A loop arginine stands at the edge of a largely nonpolar, helical patch on the target, an anti-anti-sigma factor from Leptospira. The binder is a 68-residue miniprotein with three helices. All structures and binding effects described here are computed, and none has been measured in a laboratory.

Target sequence: MQNTNSGGIASKDELMVQEITDSHVAGVLKKNMAILKTTGEISLFSAKKFKEAMTDRIENGVNIFLVDLSTTTHIDSSGLAAFISTQARLFKEAQGKIIIFNVPMHLQKIFELTRLDKLIGITLDLDAAMDKAIS

Starting binder sequence: PLSDEEILEILFDRAYRALRKIFKENGMDNDENIREIARLFAELILFYIKAGVIDEEEMQSFIEAFNQ

Structure prediction before any mutation:
């Protein structure tokens, strides 16, 4: 039996959340900051996993997240809710922030249309995200 | 000046109306999620106002951007 997703929304694509810790960034990354790279969809079935990856790190002292979306293929309303709810928690608890970068062209429009670009940081690349994080 | 609850109600209503249209046009027509996003949006904006990150004029400009 193949997957029984008649009328379902289950995706075969799984979200992967990687923390980026290579030597290129190690000398400049503060202890309260984390760089995450998301691959796949941040959507109905995966948004909880993404939110938990961030909240686990919040509980270990991270209050600034730099999120690389270069390999993120899709974000739906559940994914947007995860970004917004986490930003609200970060700001309330530690005056922290989320900054996304390397946003694929097909995702840029939904951030602009929803005005999420006014509530979280959006930059072109990691260097700009790092600059925004320390300002 | 309006109370926090009155501000939240106005922000929620405006955000929900705009987001519902945007998400429907982009294939994301889950009304429960849209309402949750609008609520979170309203709460975050209020937090920003109370913390001095944005002022009331910026809030009004934000609300007016949703009127289109």
């Amino acid at each position: 039996m193949q997957n029984t997703n008649s009328g379902g929304i289950a995706s075969k694509d799984e979200l992967m959340v990687q923390e980026i810790t290579d030597s290129h960034v190690a000398g400049v990354l503060k202890k309260n900051m984390a760089i995450l790279k998301t691959t796949g969809e941040i959507s109905l079935f995966s948004a909880k996993k993404f939110k938990e990856a961030m909240t686990d790190r919040i509980e270990n002292g991270v209050n600034i997240f730099l999120v690389d979306l270069s390999t993120t293929t899709h974000i739906d309303s559940s994914g947007l809710a995860a970004f917004i709810s986490t930003q609200a928690r970060l700001f309330k608890e530690a005056q922290g922030k989320i900054i996304i970068f390397n946003v694929p062209m097909h995702l840029q429009k939904i951030f602009e249309l929803t005005r999420l670009d006014k509530l979280i940081g959006i930059t072109l690349d990691l260097d700009a995200a790092m600059d925004k994080a320390i300002s | 000046p309006l109370s926090d609850e009155e501000i939240l109600e106005i922000l929620f209503d405006r955000a929900y109306r705009a987001l519902r249209k945007i998400f429907k046009e982009n294939g994301m027509d889950n009304d429960e999620n849209i309402r949750e996003i609008a609520r979170l949006f309203a709460e975050l904006i209020l937090f920003y106002i109370k913390a001095g990150v944005i002022d009331e004029e910026e809030m009004q400009s934000f609300i007016e951007a949703f009127n289109q």

The arginine is the target's Arg115, and any residue numbered above 68 likewise belongs to the target. The binder's second helix runs along the site from Ser77 to Phe91, its first helix meets Leu113 and Thr114, and its third lies against Arg115 and Lys118. Each round mutates the parent, the best binder up to that point.

## Round 1: E36Q and L44W

The pair E36Q and L44W comes out behind the starting binder in the prediction. Both sit in helix 2, where Glu36 has no stable contact and Leu44 rests against Gln87, Ala88 and Leu119. The mutant cannot be placed reliably on the target. Tryptophan may be too bulky for the leucine's space, although the two mutations are not separated.

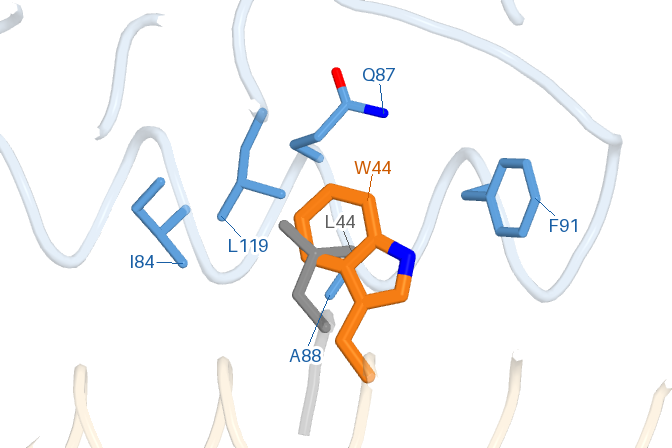
L44W near the target's Gln87, Ala88 and Leu119, with the old side chain gray, the new one orange and target residues blue. Only one of the repeated predictions is pictured each time, with dashes for its possible hydrogen bonds; the text follows the consensus of the predictions, so the two can differ.

## Round 2: Y48W

With Y48W alone, the binder is predicted to bind more weakly. Tyr48, in helix 2, lies against Phe91 and Leu119 and hydrogen bonds to the Leu119 backbone. Tryptophan leaves the binding mode uncertain, plausibly because its larger ring fits differently and lacks the tyrosine hydroxyl.

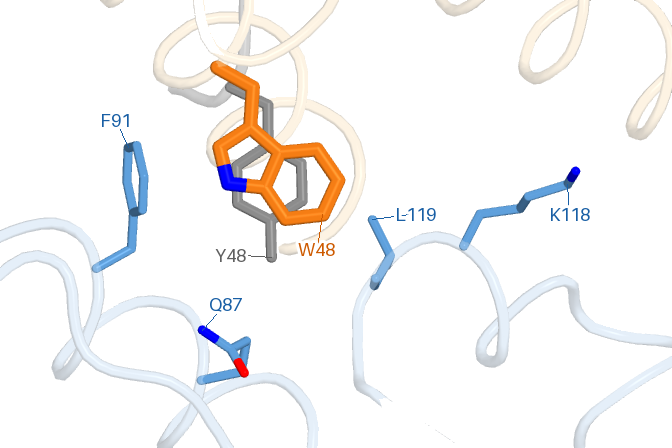
Y48W with the target's Gln87, Phe91 and Leu119.

## Round 3: F23L and Y48V

Combining F23L with Y48V puts the design behind in the prediction. Phe23, in helix 1, covers Ser77, Leu80, Ile110 and Thr114, while Tyr48 holds the opposite end of the site. No dependable complex emerges. Shrinking both aromatic residues probably leaves nonpolar surface uncovered, and valine cannot supply the tyrosine's side-chain hydrogen bond.

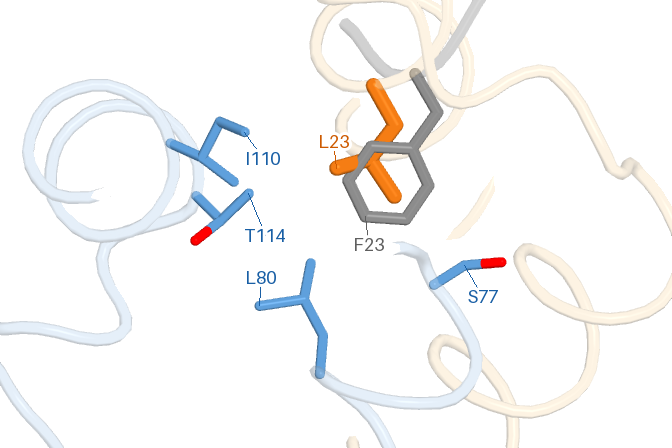
F23L among the target's Ser77, Leu80, Ile110 and Thr114.

## Round 4: M28Q

M28Q leaves predicted binding about level. Met28, in the loop after helix 1, leans on Asp76, whereas glutamine hydrogen bonds to His74. This polar margin seems to accept either interaction, and the parent is kept.

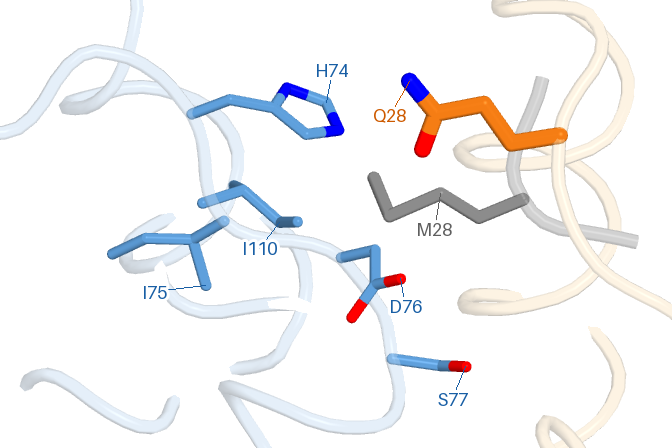
M28Q beside the target's His74, Asp76 and Ser77.

## Round 5: L40R and A65L

A binder carrying L40R and A65L is predicted to bind more weakly. Leu40, in helix 2, sits on Ala81, Ile84 and Ser85, and Ala65, in helix 3, only grazes Arg115. The mutant has no well-defined position. Placing a charge on a mostly nonpolar surface is a likely cost, but the larger residue at 65 may also contribute.

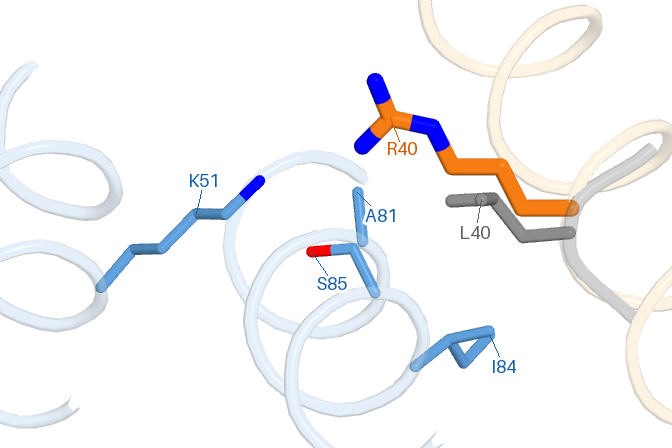
L40R facing the target's Ala81, Ile84 and Ser85.

## Round 6: A18Y

A18Y comes out far ahead in the prediction and becomes the parent. Ala18, in helix 1, makes no lasting contact with the target. Tyrosine reaches across to hydrogen bond with the Leu113 backbone and with Arg115, and also lies against that arginine.

Elsewhere, the backbone of Ala65 gains a hydrogen bond to Arg115, while Phe62 loses contact with Arg115 and Leu40 with Ala81. The gain probably reflects how well tyrosine suits this loop edge, offering a ring for the arginine to rest on and a hydroxyl for polar partners.

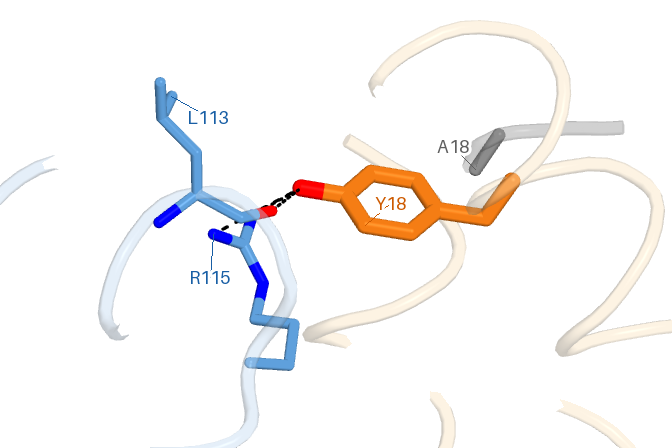
A18Y with the target's Leu113 and Arg115.

## Round 7: Y48F and F62E

Together, Y48F and F62E fall behind the new parent in the prediction. Phe48 still meets Phe91 and Leu119 but lacks the hydrogen bonds that Tyr48 makes in this parent to Gln87 and the Leu119 backbone. In helix 3, Glu62 keeps the phenylalanine's contact with Lys118, gives up Leu119 and forms a salt bridge with Arg115.

Arg115 meanwhile loses its hydrogen bonds to Tyr18 and the Ala65 backbone. The salt bridge may therefore only displace existing interactions, though its effect cannot be separated from the loss of the hydroxyl at 48.

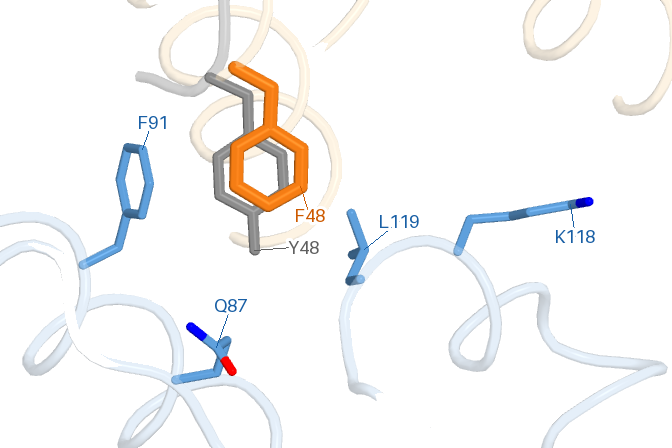
Y48F near the target's Gln87, Phe91 and Leu119.

## Round 8: N33G

The single mutation N33G is predicted to bind much more weakly. Asn33, in helix 2, rests on Ser77 and hydrogen bonds to both Ser77 and Ser78, whereas glycine scarcely reaches Ser77. The amide appears to be an important anchor at this polar end of the site. Glycine may also loosen the helix.

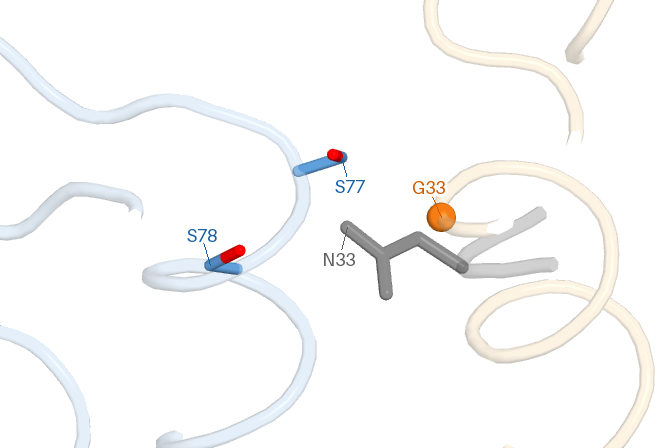
N33G opposite the target's Ser77 and Ser78.

## Round 9: I37M and F66H

I37M with F66H comes out far behind in the prediction. In helix 2, Met37 retains the isoleucine's contacts with Ser77 and Ala81 and adds Leu80 and Ile84. In helix 3, however, His66 no longer holds Arg115 as Phe66 does. Tyr18 also loses its hydrogen bond and packing with Arg115, and Phe41 parts from Leu116. Disruption around the arginine could outweigh the wider reach of methionine, but either mutation may be responsible.

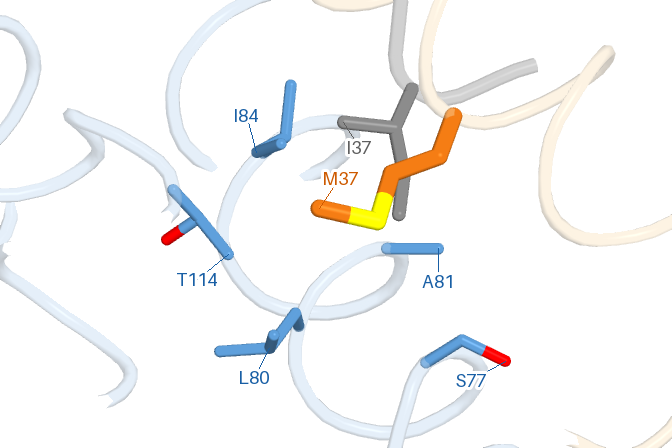
I37M among the target's Ser77, Leu80, Ala81 and Ile84.

## Round 10: L40R and L44A

Predicted binding is much weaker with L40R and L44A. In the parent, these leucines on successive turns of helix 2 cover Ile84, Ser85, Gln87, Ala88 and Leu119. The mutant yields no trustworthy arrangement on the target. Together with rounds 1 and 5, this suggests that the stretch prefers medium-sized nonpolar side chains, though neither position is tested alone.

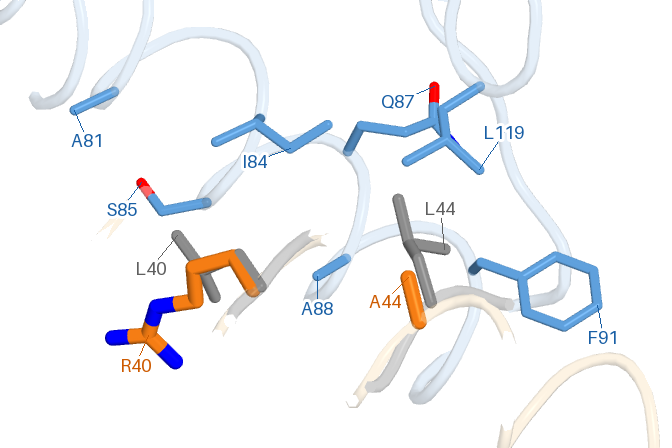
L40R and L44A along the target's Ile84, Ser85, Ala88 and Leu119.

## Round 11: I37V

I37V puts the binder far behind in the prediction. Valine, one methylene smaller than isoleucine, touches the same Ser77 and Ala81, and Leu40 regains Ala81. These contacts do not explain so large a loss. A looser fit at the interface or within the binder is possible.

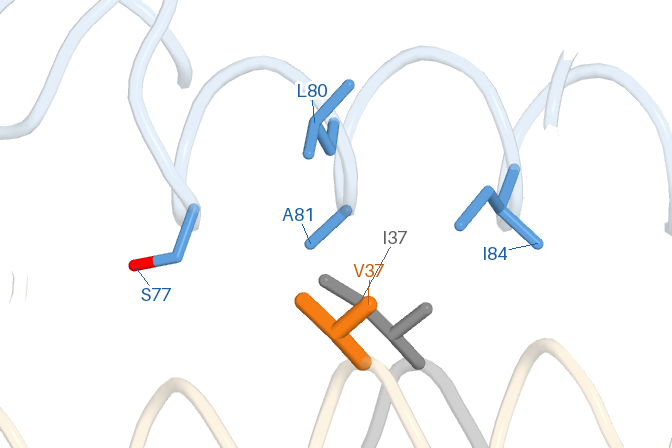
I37V near the target's Ser77, Leu80, Ala81 and Ile84.

## Round 12: F47A and F62Q

With F47A and F62Q, the binder is predicted to bind much more tightly, and both mutations are carried forward in a new parent. In helix 2, Ala47 keeps the phenylalanine's contact with Phe91 but drops Lys92. Gln62 stays on Lys118 and releases Leu119. Elsewhere, Ile37 gains Leu116 and leaves Ser77, Phe41 leaves Ile84, and the Ala65 backbone loses its hydrogen bond to Arg115.

The contacts, mostly losses, offer no clear explanation. Removing bulky rings beside the target's lysines may let the binder settle better, but neither mutation can be credited alone.

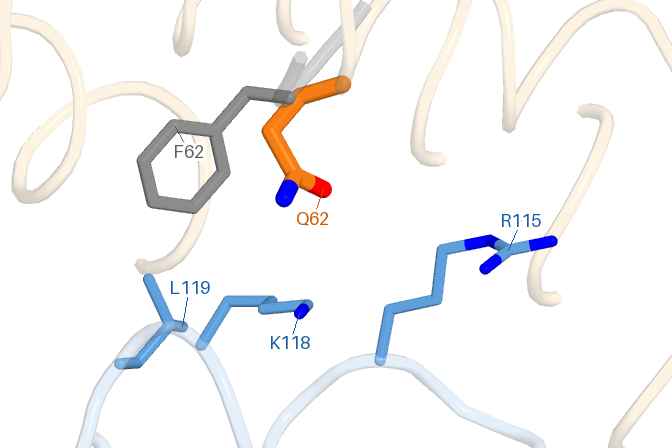
F62Q with the target's Arg115, Lys118 and Leu119.

## Round 13: I37L and Y48W

Against this parent, I37L and Y48W come out far behind in the prediction. Before mutation, Ile37 meets Leu80, Ala81 and Leu116, and Tyr48 keeps its ring contacts and hydrogen bonds. Afterwards, the placement of the binder is uncertain. Y48W is unfavorable by itself in round 2, so it probably contributes here, while the share due to leucine is unknown.

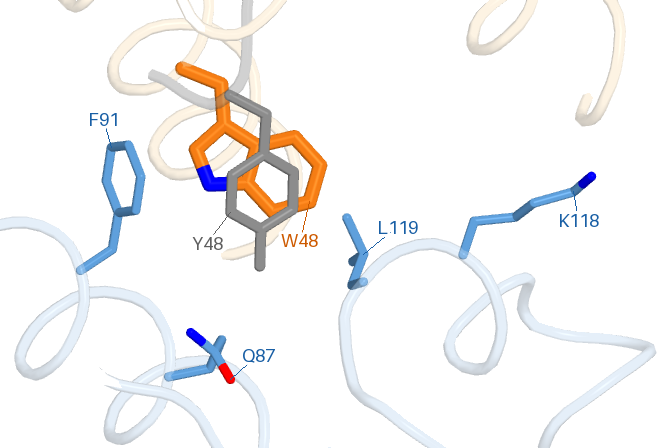
Y48W beside the target's Gln87, Phe91, Lys118 and Leu119.

## Round 14: L19Q and A65D

The combination of L19Q and A65D is predicted to bind much more weakly. In helix 1, Gln19 preserves the leucine's contact with Thr114 and adds a hydrogen bond to its backbone. Ala65 rests on Arg115 in the parent, but Asp65 makes no persistent contact despite its opposite charge. The cost of removing water from these polar groups may exceed what they gain.

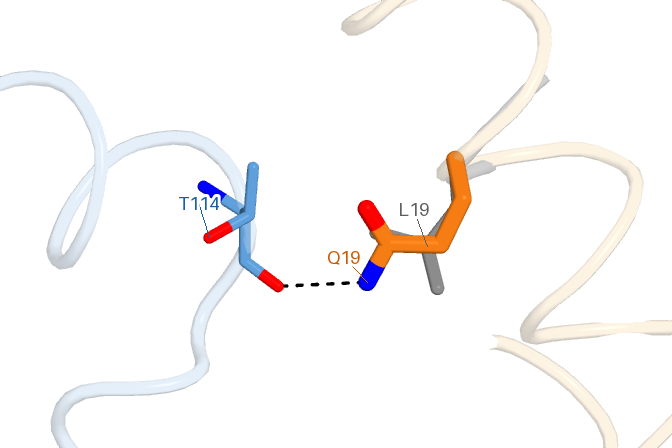
L19Q against the target's Thr114.

## Round 15: L19V and N26V

L19V and N26V leave the design far behind in the prediction. Both lie in helix 1, where Leu19 contacts Thr114 and Asn26 just brushes Ile110 and Leu113. The mutant does not settle into a reliable binding mode. Valine has less reach than leucine and is a relatively poor helix former, so the pair may compromise both packing and the helix.

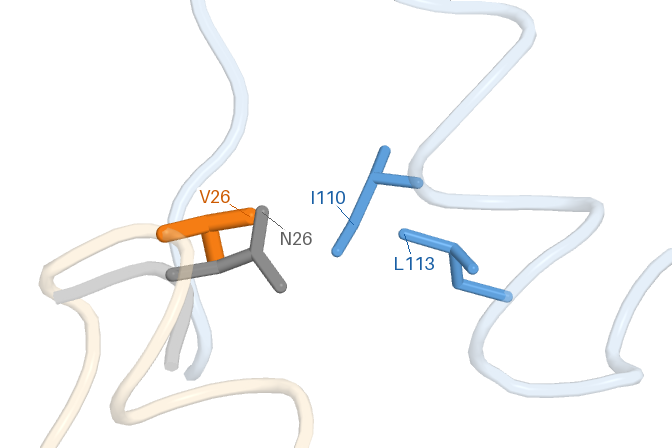
N26V near the target's Ile110 and Leu113.

## Round 16: N26L and I37L

Pairing N26L with I37L gives a binder predicted to bind more weakly. Leu26 makes fuller contact with Ile110 than asparagine does, and Leu37 keeps Leu80 and Ala81 while exchanging Leu116 for Ile84. Leu40 and Phe41 also gain contacts. However, Met28 loses Ser77 and Ile110, and Asn33 loses its hydrogen bond to Ser77. The added packing seems to come at the expense of the polar anchor examined in round 8.

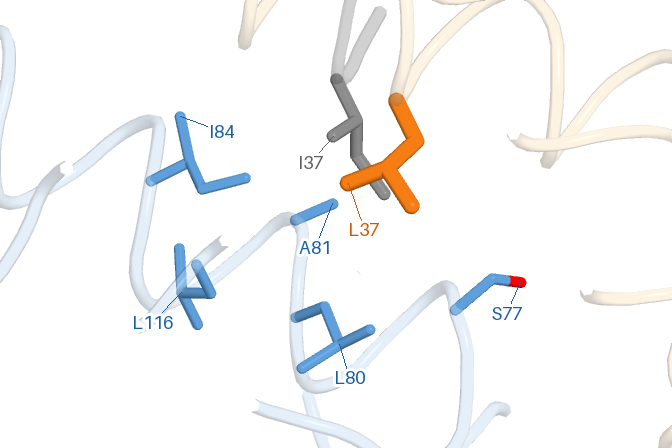
I37L among the target's Leu80, Ala81, Ile84 and Leu116.

## Round 17: I22V

I22V makes no appreciable difference to predicted binding. Valine maintains the contacts of this helix 1 position with Leu113 and Thr114, and Gln62 gains a hydrogen bond to Arg115. The position appears to tolerate a slightly smaller nonpolar residue. The parent is retained.

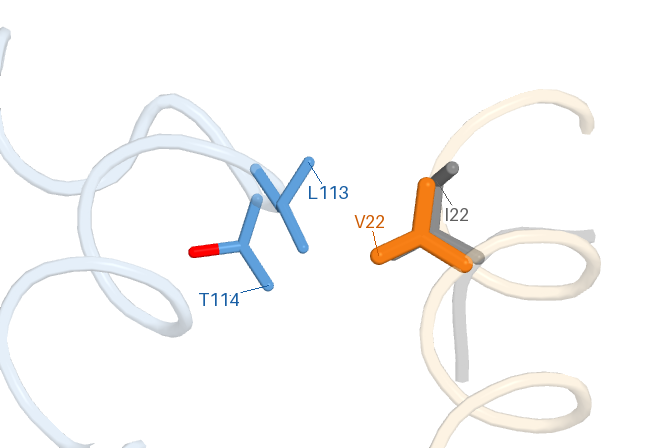
I22V next to the target's Leu113 and Thr114.

## What the predictions favor

The best design is the round 12 binder, carrying A18Y, F47A and F62Q. It comes out far ahead of the starting binder in the prediction, and its interface is modelled with confidence.

Final binder sequence: PLSDEEILEILFDRAYRYLRKIFKENGMDNDENIREIARLFAELILAYIKAGVIDEEEMQSQIEAFNQ

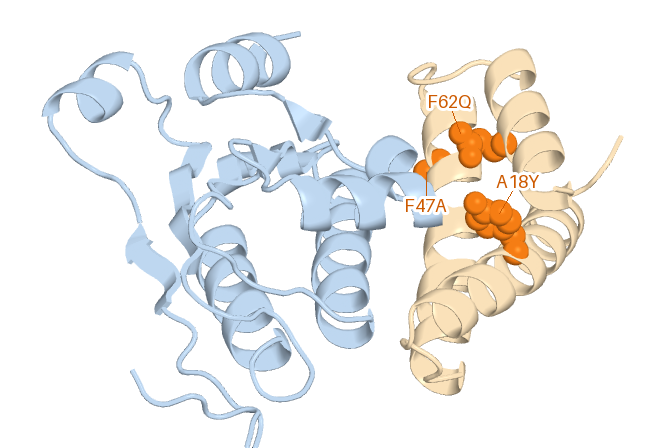
The final complex, with the target pale blue, the binder pale orange and the side chains that differ from the start shown as orange spheres.

The predictions favor a nonpolar core held by hydrogen bonds at its edges. The binder's Phe23, Ile37, Leu40, Phe41 and Leu44 cover the target's surface from Leu80 to Ala88 and from Thr114 to Leu119. Shape seems to matter most clearly at 37, where every variant that replaces isoleucine falls behind, although only valine is tested alone.

At the edges, the target favors Tyr18 for Arg115 and the Leu113 backbone, Asn33 for Ser77 and Ser78, and Tyr48 for Phe91, Gln87 and the Leu119 backbone. The best design also keeps Leu19 on Thr114, and Ala65 and Phe66 against Arg115. Alanine at 47 and glutamine at 62 are favored as a pair, while valine at 22 and glutamine at 28 are each tolerated.

The predictions argue against removing the amide at 33, shortening Ile37 or replacing Tyr48. With less certainty, since the evidence comes from paired mutations, they also disfavor arginine at 40, much larger or smaller residues at 44, and acidic residues near Arg115. An added contact is a poor guide by itself, especially when it displaces one of the existing hydrogen bonds.